Mutating a minibinder against a Streptomyces histidine kinase-like ATPase domain

The starting design was a 77-residue helical minibinder, modelled with its first two helices lying across loops of a Streptomyces histidine kinase-like ATPase domain-containing protein. Every structure and outcome here came from computation, with nothing measured at the bench.

Target: MAEASMRHEFQVASRVESVPRSRHETAKVLCDWGLAGDVVDTACLIVTELVANVVRHAAVLSPTAGVCLTADADALTLTVSDTHPFKPRALPTAHDHGGRGLRIVSALVAEVRGSHDVVPDGASGGKRIVVRLPLAPLPV

Starting binder: MPTEEERRETREEFDEGKEAAKRNLEFTREIKGEEYSEEELINMMMKSYFDAQGMPPEEREKYKDLMYEFFKELLSE

Predicted complex (target, then binder):
């Protein structure tokens, strides 16, 4: 039951139409994995905001966004990545970011006692935003 | 206006990402299927660059002409 880990990855074009598609794909996958509805709803809101952020801010220089969903007994991890060729001079943090979408993600993550991090993607350029949402045990 | 040191640092950073930017722009033009003028492309790339850097408006104005020339150069290569 809790021993298996699950993984799903997909790519979307950096276009406005991809935002609802990413949300729907995420919801379908997480529901198929049997995750609780409140976890699925929170994850979908986060994916929506993170993909919209790529579309809004990176698009012409980051033609795709990647989404990776993994789950184990302890946590659901969401990773949204871009391929932007120019690294930011400083990585944004929850306290320092100015974008409304990233503030929403930080609030959602804090509400469920999760965590998030921004990780540069090495030589390819781009970055990954990694969000960890703890999974609650099933009631007995 | 950026100082001579700021221009040098910006050039170095731009050159590190320039080849990836060329590849990504070519891919973007293929998947969108739209034709953009040189001016439109430069402005779109500048916006993307400034957004990625998290630059506030007065910093964007400071670097605007420098980055215009860098992205124009990128298209001519």
């Amino acid at each position: 039951m809790a021993e298996a880990s699950m993984r799903h990855e997909f790519q979307v074009a950096s276009r406005v139409e991809s935002v609802p598609r990413s949300r729907h794909e995420t919801a379908k996958v997480l529901c198929d994995w049997g995750l609780a509805g409140d976890v699925v709803d929170t994850a979908c809101l986060i994916v929506t905001e993170l993909v919209a952020n790529v579309v809004r801010h990176a698009a012409v220089l980051s033609p795709t966004a990647g989404v990776c969903l993994t789950a184990d007994a302890d946590a659901l991890t969401l990773t949204v990545s871009d391929t932007h060729p120019f690294k930011p001079r400083a990585l944004p943090t929850a306290h320092d970011h100015g974008g409304r979408g990233l503030r929403i993600v930080s609030a959602l993550v804090a509400e469920v006692r999760g965590s998030h991090d921004v990780v540069p993607d090495g030589a390819s350029g781009g970055k990954r935003i990694v969000v960890r949402l703890p999974l609650a045990p099933l009631p007995v | 206006m950026p100082t001579e040191e700021e221009r040098r640092e910006t050039r170095e950073e731009f050159d590190e990402g320039k080849e990836a930017a060329k590849r990504n722009l070519e891919f973007t033009r293929e998947i969108k299927g739209e034709e953009y003028s040189e001016e439109e492309l430069i402005n779109m790339m500048m916006k993307s660059y400034f957004d990625a850097q998290g630059m506030p408006p007065e910093e964007r104005e400071k670097y605007k002409d420098l980055m215009y020339e860098f992205f124009k150069e990128l298209l001519s290569e």

Binder Phe14, Ala21, Tyr49 and Phe71 gathered around target Phe86, while Thr28, Met44 and Met45 covered target Val60 and Leu61. Binder Asn24 and Ser48 hydrogen-bonded to the target's backbone, and Glu13 formed a salt bridge with target Arg89. Each step mutated the parent, meaning the best binder so far.

1. The Phe14→Tyr/Gly17→Leu variant was predicted to bind much less strongly. Phe14 had rested on target Phe86, and Gly17 had grazed target Pro85 and Phe86. The variant had no reliable pose, perhaps because a leucine needs room that glycine had left for the target's loop.

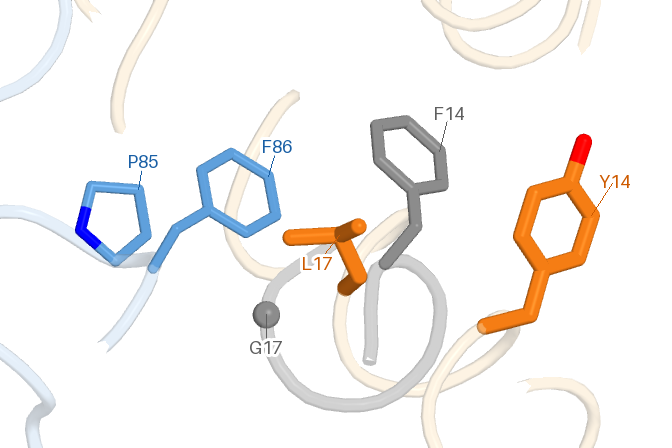
Gly17→Leu and Phe14→Tyr near target Pro85 and Phe86, overlaid on the parent's pose, with old side chains gray, new ones orange and target residues blue. In every panel, a dashed line is a polar contact in that particular model; the text goes by what most predictions agree on, which may be fewer bonds.

2. With Gly17→Tyr/Lys18→Phe, the modelled binder held the target far less firmly. Both original residues had only brushed target Phe86, and no dependable placement emerged with aromatic rings there. Again, crowding at binder position 17 was a plausible cause.

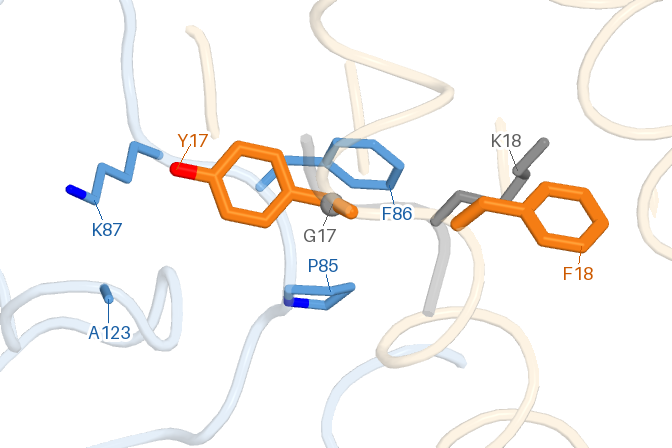
Gly17→Tyr and Lys18→Phe with target Pro85, Phe86, Lys87 and Ala123.

3. When Phe27→Glu/Gln53→Tyr was applied, predicted binding stayed about the same. Glu27 still lay against target Pro63. Tyr53 kept the hydrogen bond to target Lys87's backbone, lost the one to Arg89, and leaned on Phe86, Lys87 and Arg89. Both positions seemed tolerant, and the parent stayed.

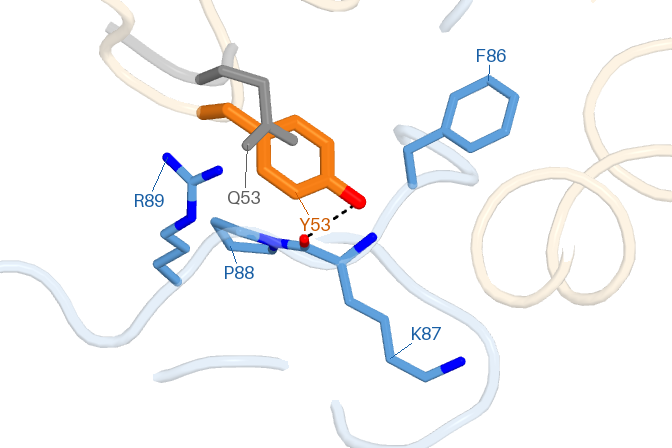
Gln53→Tyr beside target Phe86, Lys87, Pro88 and Arg89.

4. The Ala20→Val/Phe71→Tyr variant was expected to bind much more weakly. Ala20 had skimmed target Pro85, and Phe71 had touched target Leu61 and Phe86. The complex was no longer convincingly placed. A hydroxyl in that greasy spot may have been costly, though the branched valine could also have contributed.

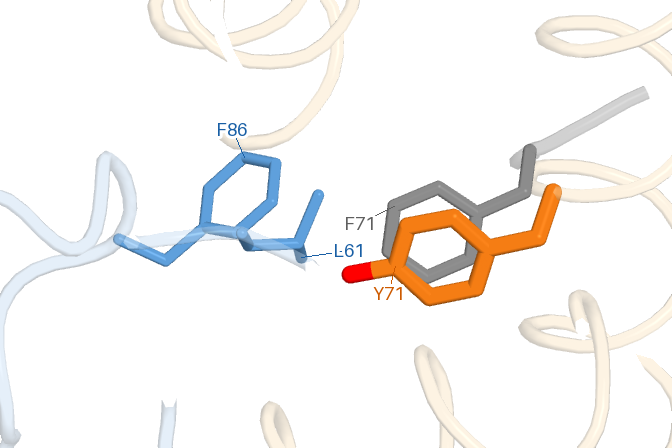
Phe71→Tyr with target Leu61 and Phe86.

5. With Asn24→Asp/Thr28→Ser/Tyr49→Val/Met55→Leu, the computed hold was far looser. Asn24 had hydrogen-bonded to the backbone of target Leu61 and Thr83, Thr28 to that of Val60. Tyr49 had covered target Phe86, while Met55 hardly reached Arg89. No trustworthy pose remained. Aspartate lacks asparagine's donor group and the smaller residues offer less surface, so several causes were possible.

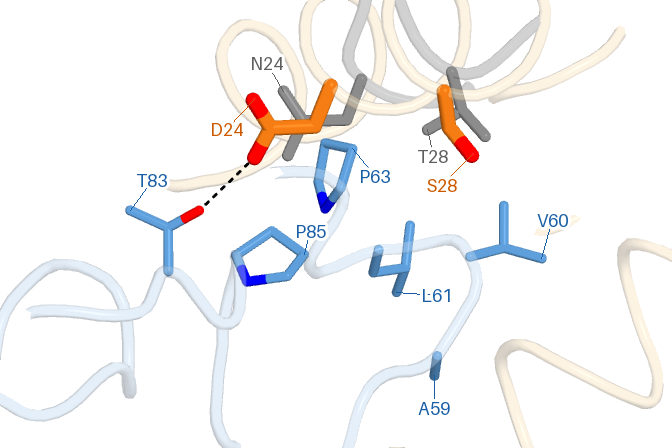
Asn24→Asp and Thr28→Ser among target Val60, Leu61, Pro63 and Thr83.

6. When Gln53→Arg/Ser76→Asn went in, predicted binding was essentially unchanged. Arg53 kept a hydrogen bond to target Lys87's backbone and paired backbone to backbone with Arg89, a bond that needs no particular side chain. Binder position 76 stayed clear of the target. Neither mutation was kept.

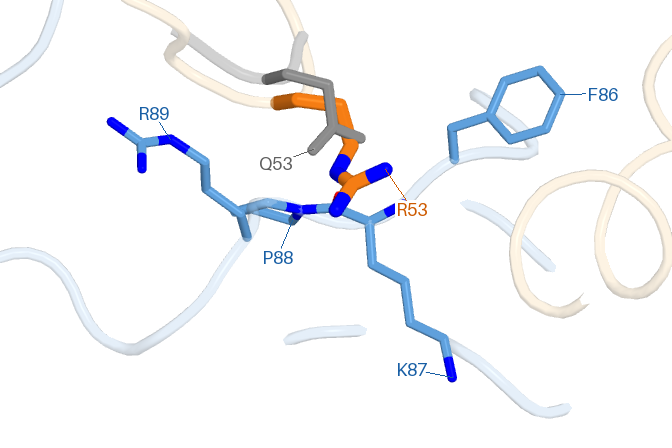
Gln53→Arg alongside target Phe86, Lys87, Pro88 and Arg89.

7. The Lys18→Ile/Leu25→Met/Ile31→Leu/Ser48→Thr variant had much weaker predicted binding. The first three positions had been marginal contacts, but Ser48 had nestled against target Leu61, hydrogen-bonding to His84 and the Ala58 backbone. With no credible pose to inspect, threonine's extra methyl in that snug site was only a suspect.

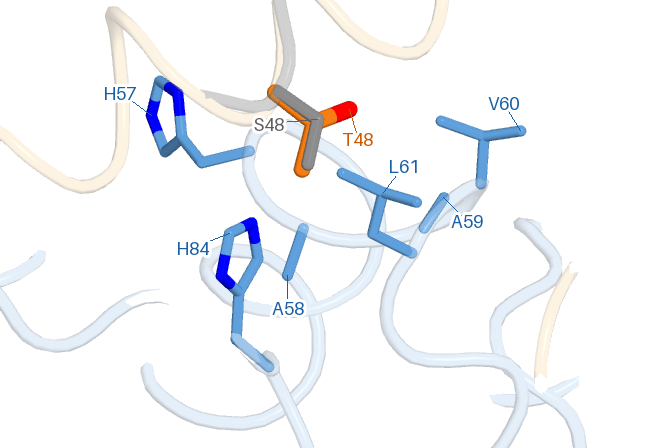
Ser48→Thr, overlaid on the parent's pose, near target Ala58, Leu61 and His84.

8. With Phe27→Leu/Ala52→Tyr, the modelled binder held the target more firmly. Leu27 preserved the contact with target Pro63. Ala52 had reached only target His84, whereas Tyr52 also met Ala58, Asp82, Phe86, Pro88 and Lys127, hydrogen-bonding to Asp82 and the Lys127 backbone. A ring with a polar tip apparently suited this mixed pocket, outweighing lost hydrogen bonds from binder Ser48's backbone to target His84 and from binder Gln53 to target Arg89. This became the parent.

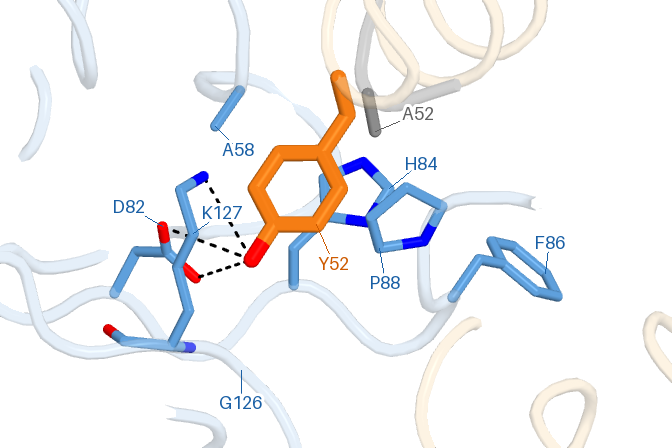
Ala52→Tyr amid target Ala58, Asp82, His84, Phe86, Pro88 and Lys127.

9. When Phe14→Tyr/Leu25→Ile/Met55→Glu/Tyr63→Phe was applied, predicted binding weakened. Ile25 gained packing on target Val60 and Leu61, and Glu55 formed a salt bridge with target Arg89. However, Tyr14 nearly left target Phe86, Phe63 lost a faint touch on Arg89, and binder Phe71 came off target Leu61. The hydrophobic losses may have mattered more than the gains.

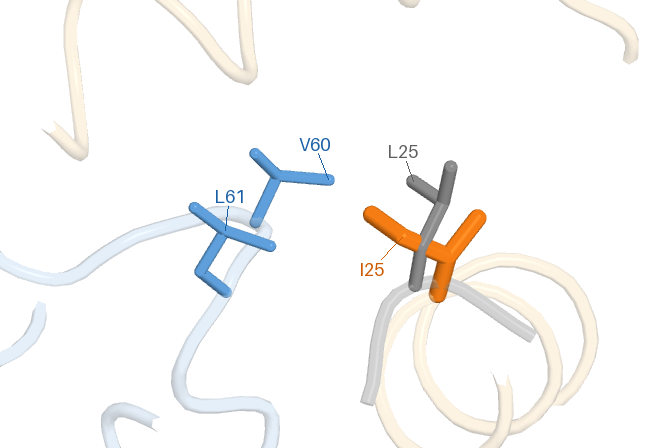
Leu25→Ile next to target Val60 and Leu61.

10. The Ala21→Leu/Tyr63→Arg variant was predicted to bind far less strongly. Leu21 added target Leu61 to its Pro85 and Phe86 contacts, but binder Asn24 and Phe71 both lost their packing on Leu61, suggesting that it had wedged them away. Arg63 made no lasting contact.

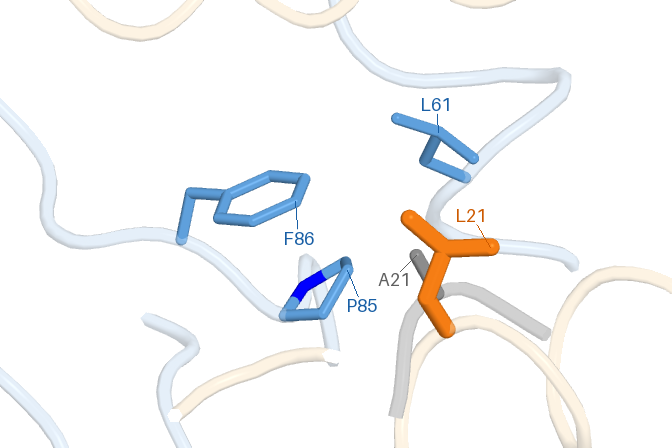
Ala21→Leu with target Leu61, Pro85 and Phe86.

11. With Ala21→Tyr/Asn24→Asp/Met44→Ala/Tyr52→Ser, the expected hold was much weaker. No pose could be trusted. The set put bulk against target Pro85, removed binder Asn24's donor, trimmed the cover on target Val60 and gave up the pocket-filling tyrosine, so the blame could not be divided.

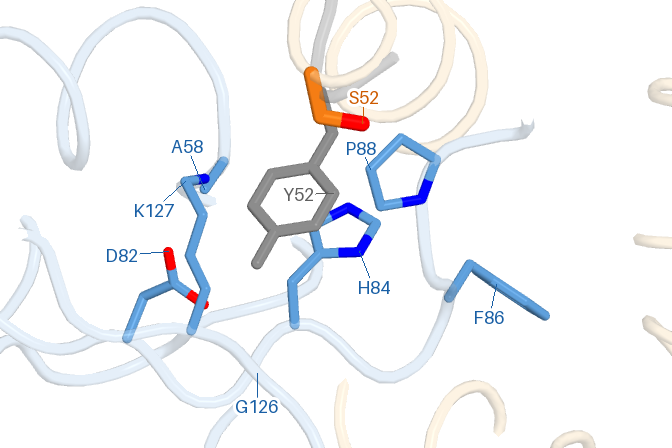
Tyr52→Ser, overlaid on the parent's pose, near target Asp82, His84, Pro88 and Lys127.

12. When Ala20→Lys/Lys32→Phe/Gln53→Val/Pro57→Glu was applied, predicted binding strengthened. Where alanine had scarcely met target Pro85, Lys20 lay along Thr83 and Pro85 and hydrogen-bonded to the backbone of Thr83, His84 and Ser124. Lysine's long, flexible chain and amine are well suited to reaching backbone carbonyls. Phe32 turned a glancing contact with target Arg15 into packing on Arg15 and Ala59. Val53 paired with target Arg89's backbone, and Glu57 stayed off the interface. All four passed into the new parent, with the credit unassigned.

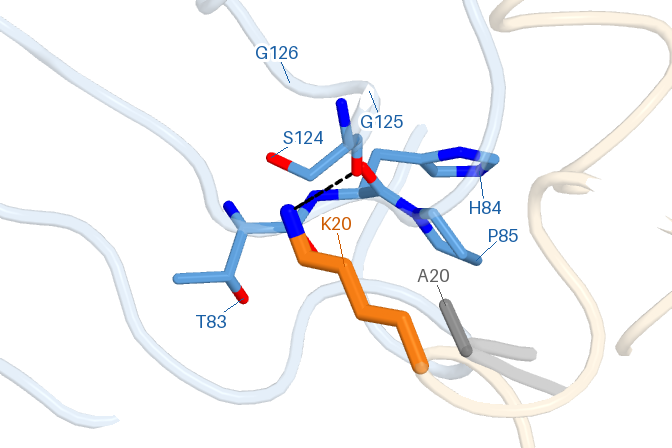
Ala20→Lys with target Thr83, His84, Pro85 and Ser124.

13. The Phe14→Trp/Asn24→Ser/Met55→Lys/Phe71→Leu variant had far weaker computed binding. Trp14 still sat on target Phe86, but Ser24 kept the backbone bond to target Leu61 while losing Thr83. Leu71 reached neither target Leu61 nor Phe86, and Lys55 had no stable contact. The shorter side chains at 24 and 71 probably could not span their sites.

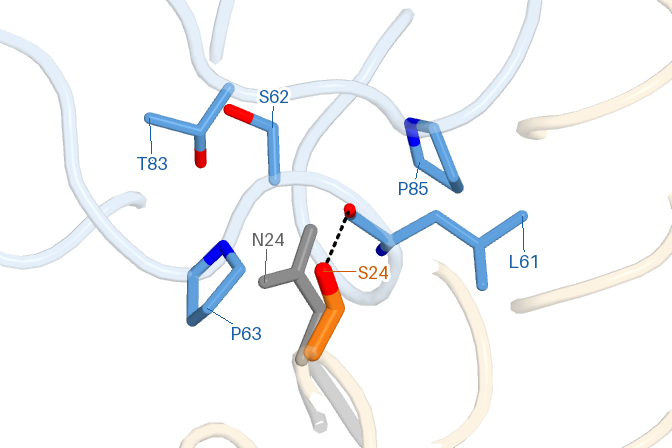
Asn24→Ser near target Leu61, Pro63 and Thr83.

14. With Asp15→Glu/Ala21→Thr/Thr28→Ala/Val53→Pro, the modelled grip was much weaker. Position 15 remained out of contact, and Thr21 only grazed target Pro85 and its neighbours. Ala28 lost the hydrogen bond to target Val60. Pro53, which has no backbone NH, lost the pairing with target Arg89, and binder Tyr52 lost its bond to target Asp82. Proline may have distorted the end of the second helix.

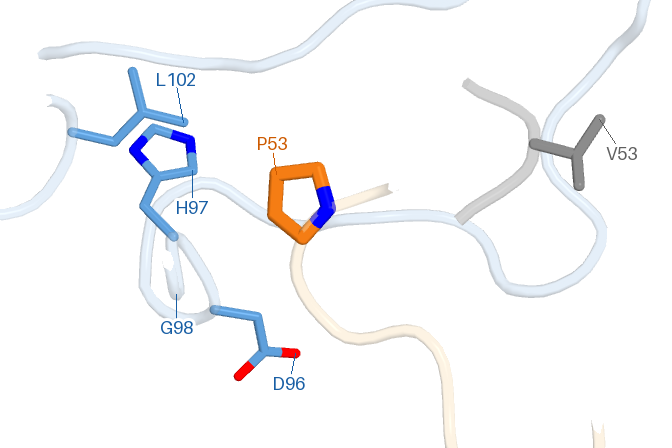
Val53→Pro near target Asp96, His97 and Gly98, with the old binder overlaid on the new pose.

15. When Ala21→Thr/Glu26→Lys/Met44→Arg/Met55→Gln was applied, predicted binding improved. Thr21 and Arg44 maintained the packing on target Pro85 and Val60 respectively, so threonine alone was unlikely to explain step 14. Lys26 made no contact, while Gln55's amide hydrogen-bonded to target Arg89. Binder Glu35 gained a salt bridge to target Arg15, although binder Glu59 lost one to Arg89. No single cause stood out, and the whole set joined the parent.

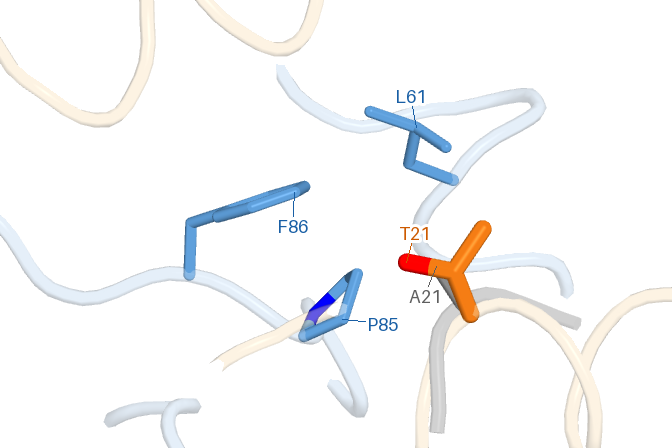
Ala21→Thr beside target Leu61, Pro85 and Phe86.

16. The Leu27→Ile/Glu35→Asp/Met45→Leu/Val53→Phe variant was predicted to bind less strongly. Ile27 and Leu45 kept their contacts, but the shorter Asp35 lost the salt bridge to target Arg15. Phe53 exchanged the backbone bond with target Arg89 for packing on Phe86, Lys87 and Pro88. Tyrosine had been tolerated there earlier, so the lost polar links seemed a likelier explanation than ring size.

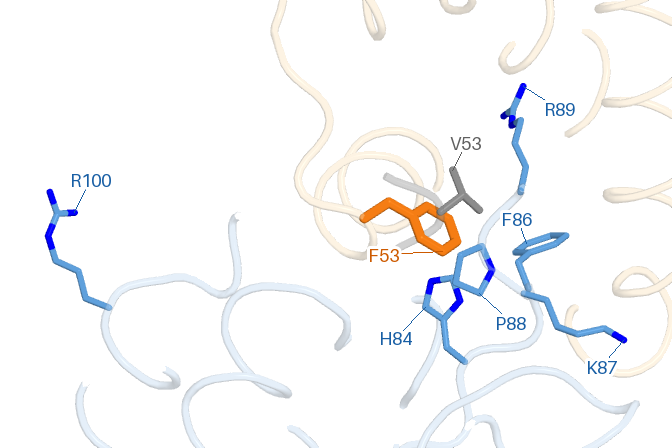
Val53→Phe with target Phe86, Lys87, Pro88 and Arg89.

The best design was the step 15 variant, combining the mutations of steps 8, 12 and 15. It had a confidently modelled interface and far better predicted binding than the start.

Final binder: MPTEEERRETREEFDEGKEKTKRNLKLTREIFGEEYSEEELINRMMKSYFDYVGQPEEEREKYKDLMYEFFKELLSE

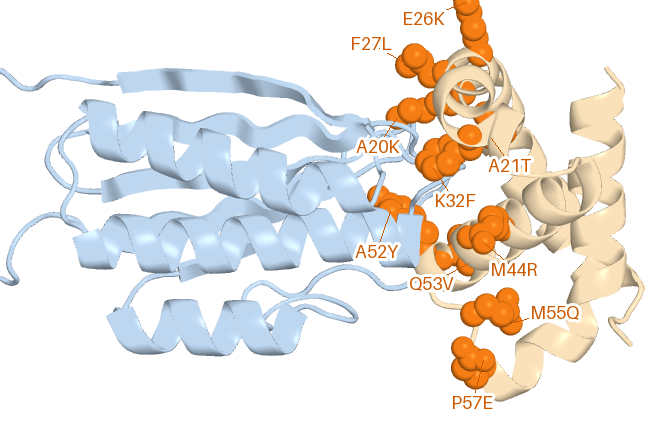
The final complex, with the target pale blue, the binder pale orange and side chains that differ from the start as orange spheres.

For this target, the predictions favored hydrophobic cover for its Val60, Leu61 and Phe86, supplied by binder Phe14, Met45, Tyr49 and Phe71. They favored hydrogen bonds to its loop backbones from Lys20, Asn24, Thr28 and Ser48, and a tyrosine at 52 reaching target Asp82 and Lys127. At the edges, binder Phe32 and Glu35 suited target Arg15, while Glu13 and Gln55 suited target Arg89. Binder positions 27 and 53 accepted varied side chains.

The things to avoid, all inferred from combined mutations, were bulk at binder position 17, large residues at 21, proline at 53, and replacing Phe14, Asn24, Thr28, Ser48 or Phe71, even with close relatives.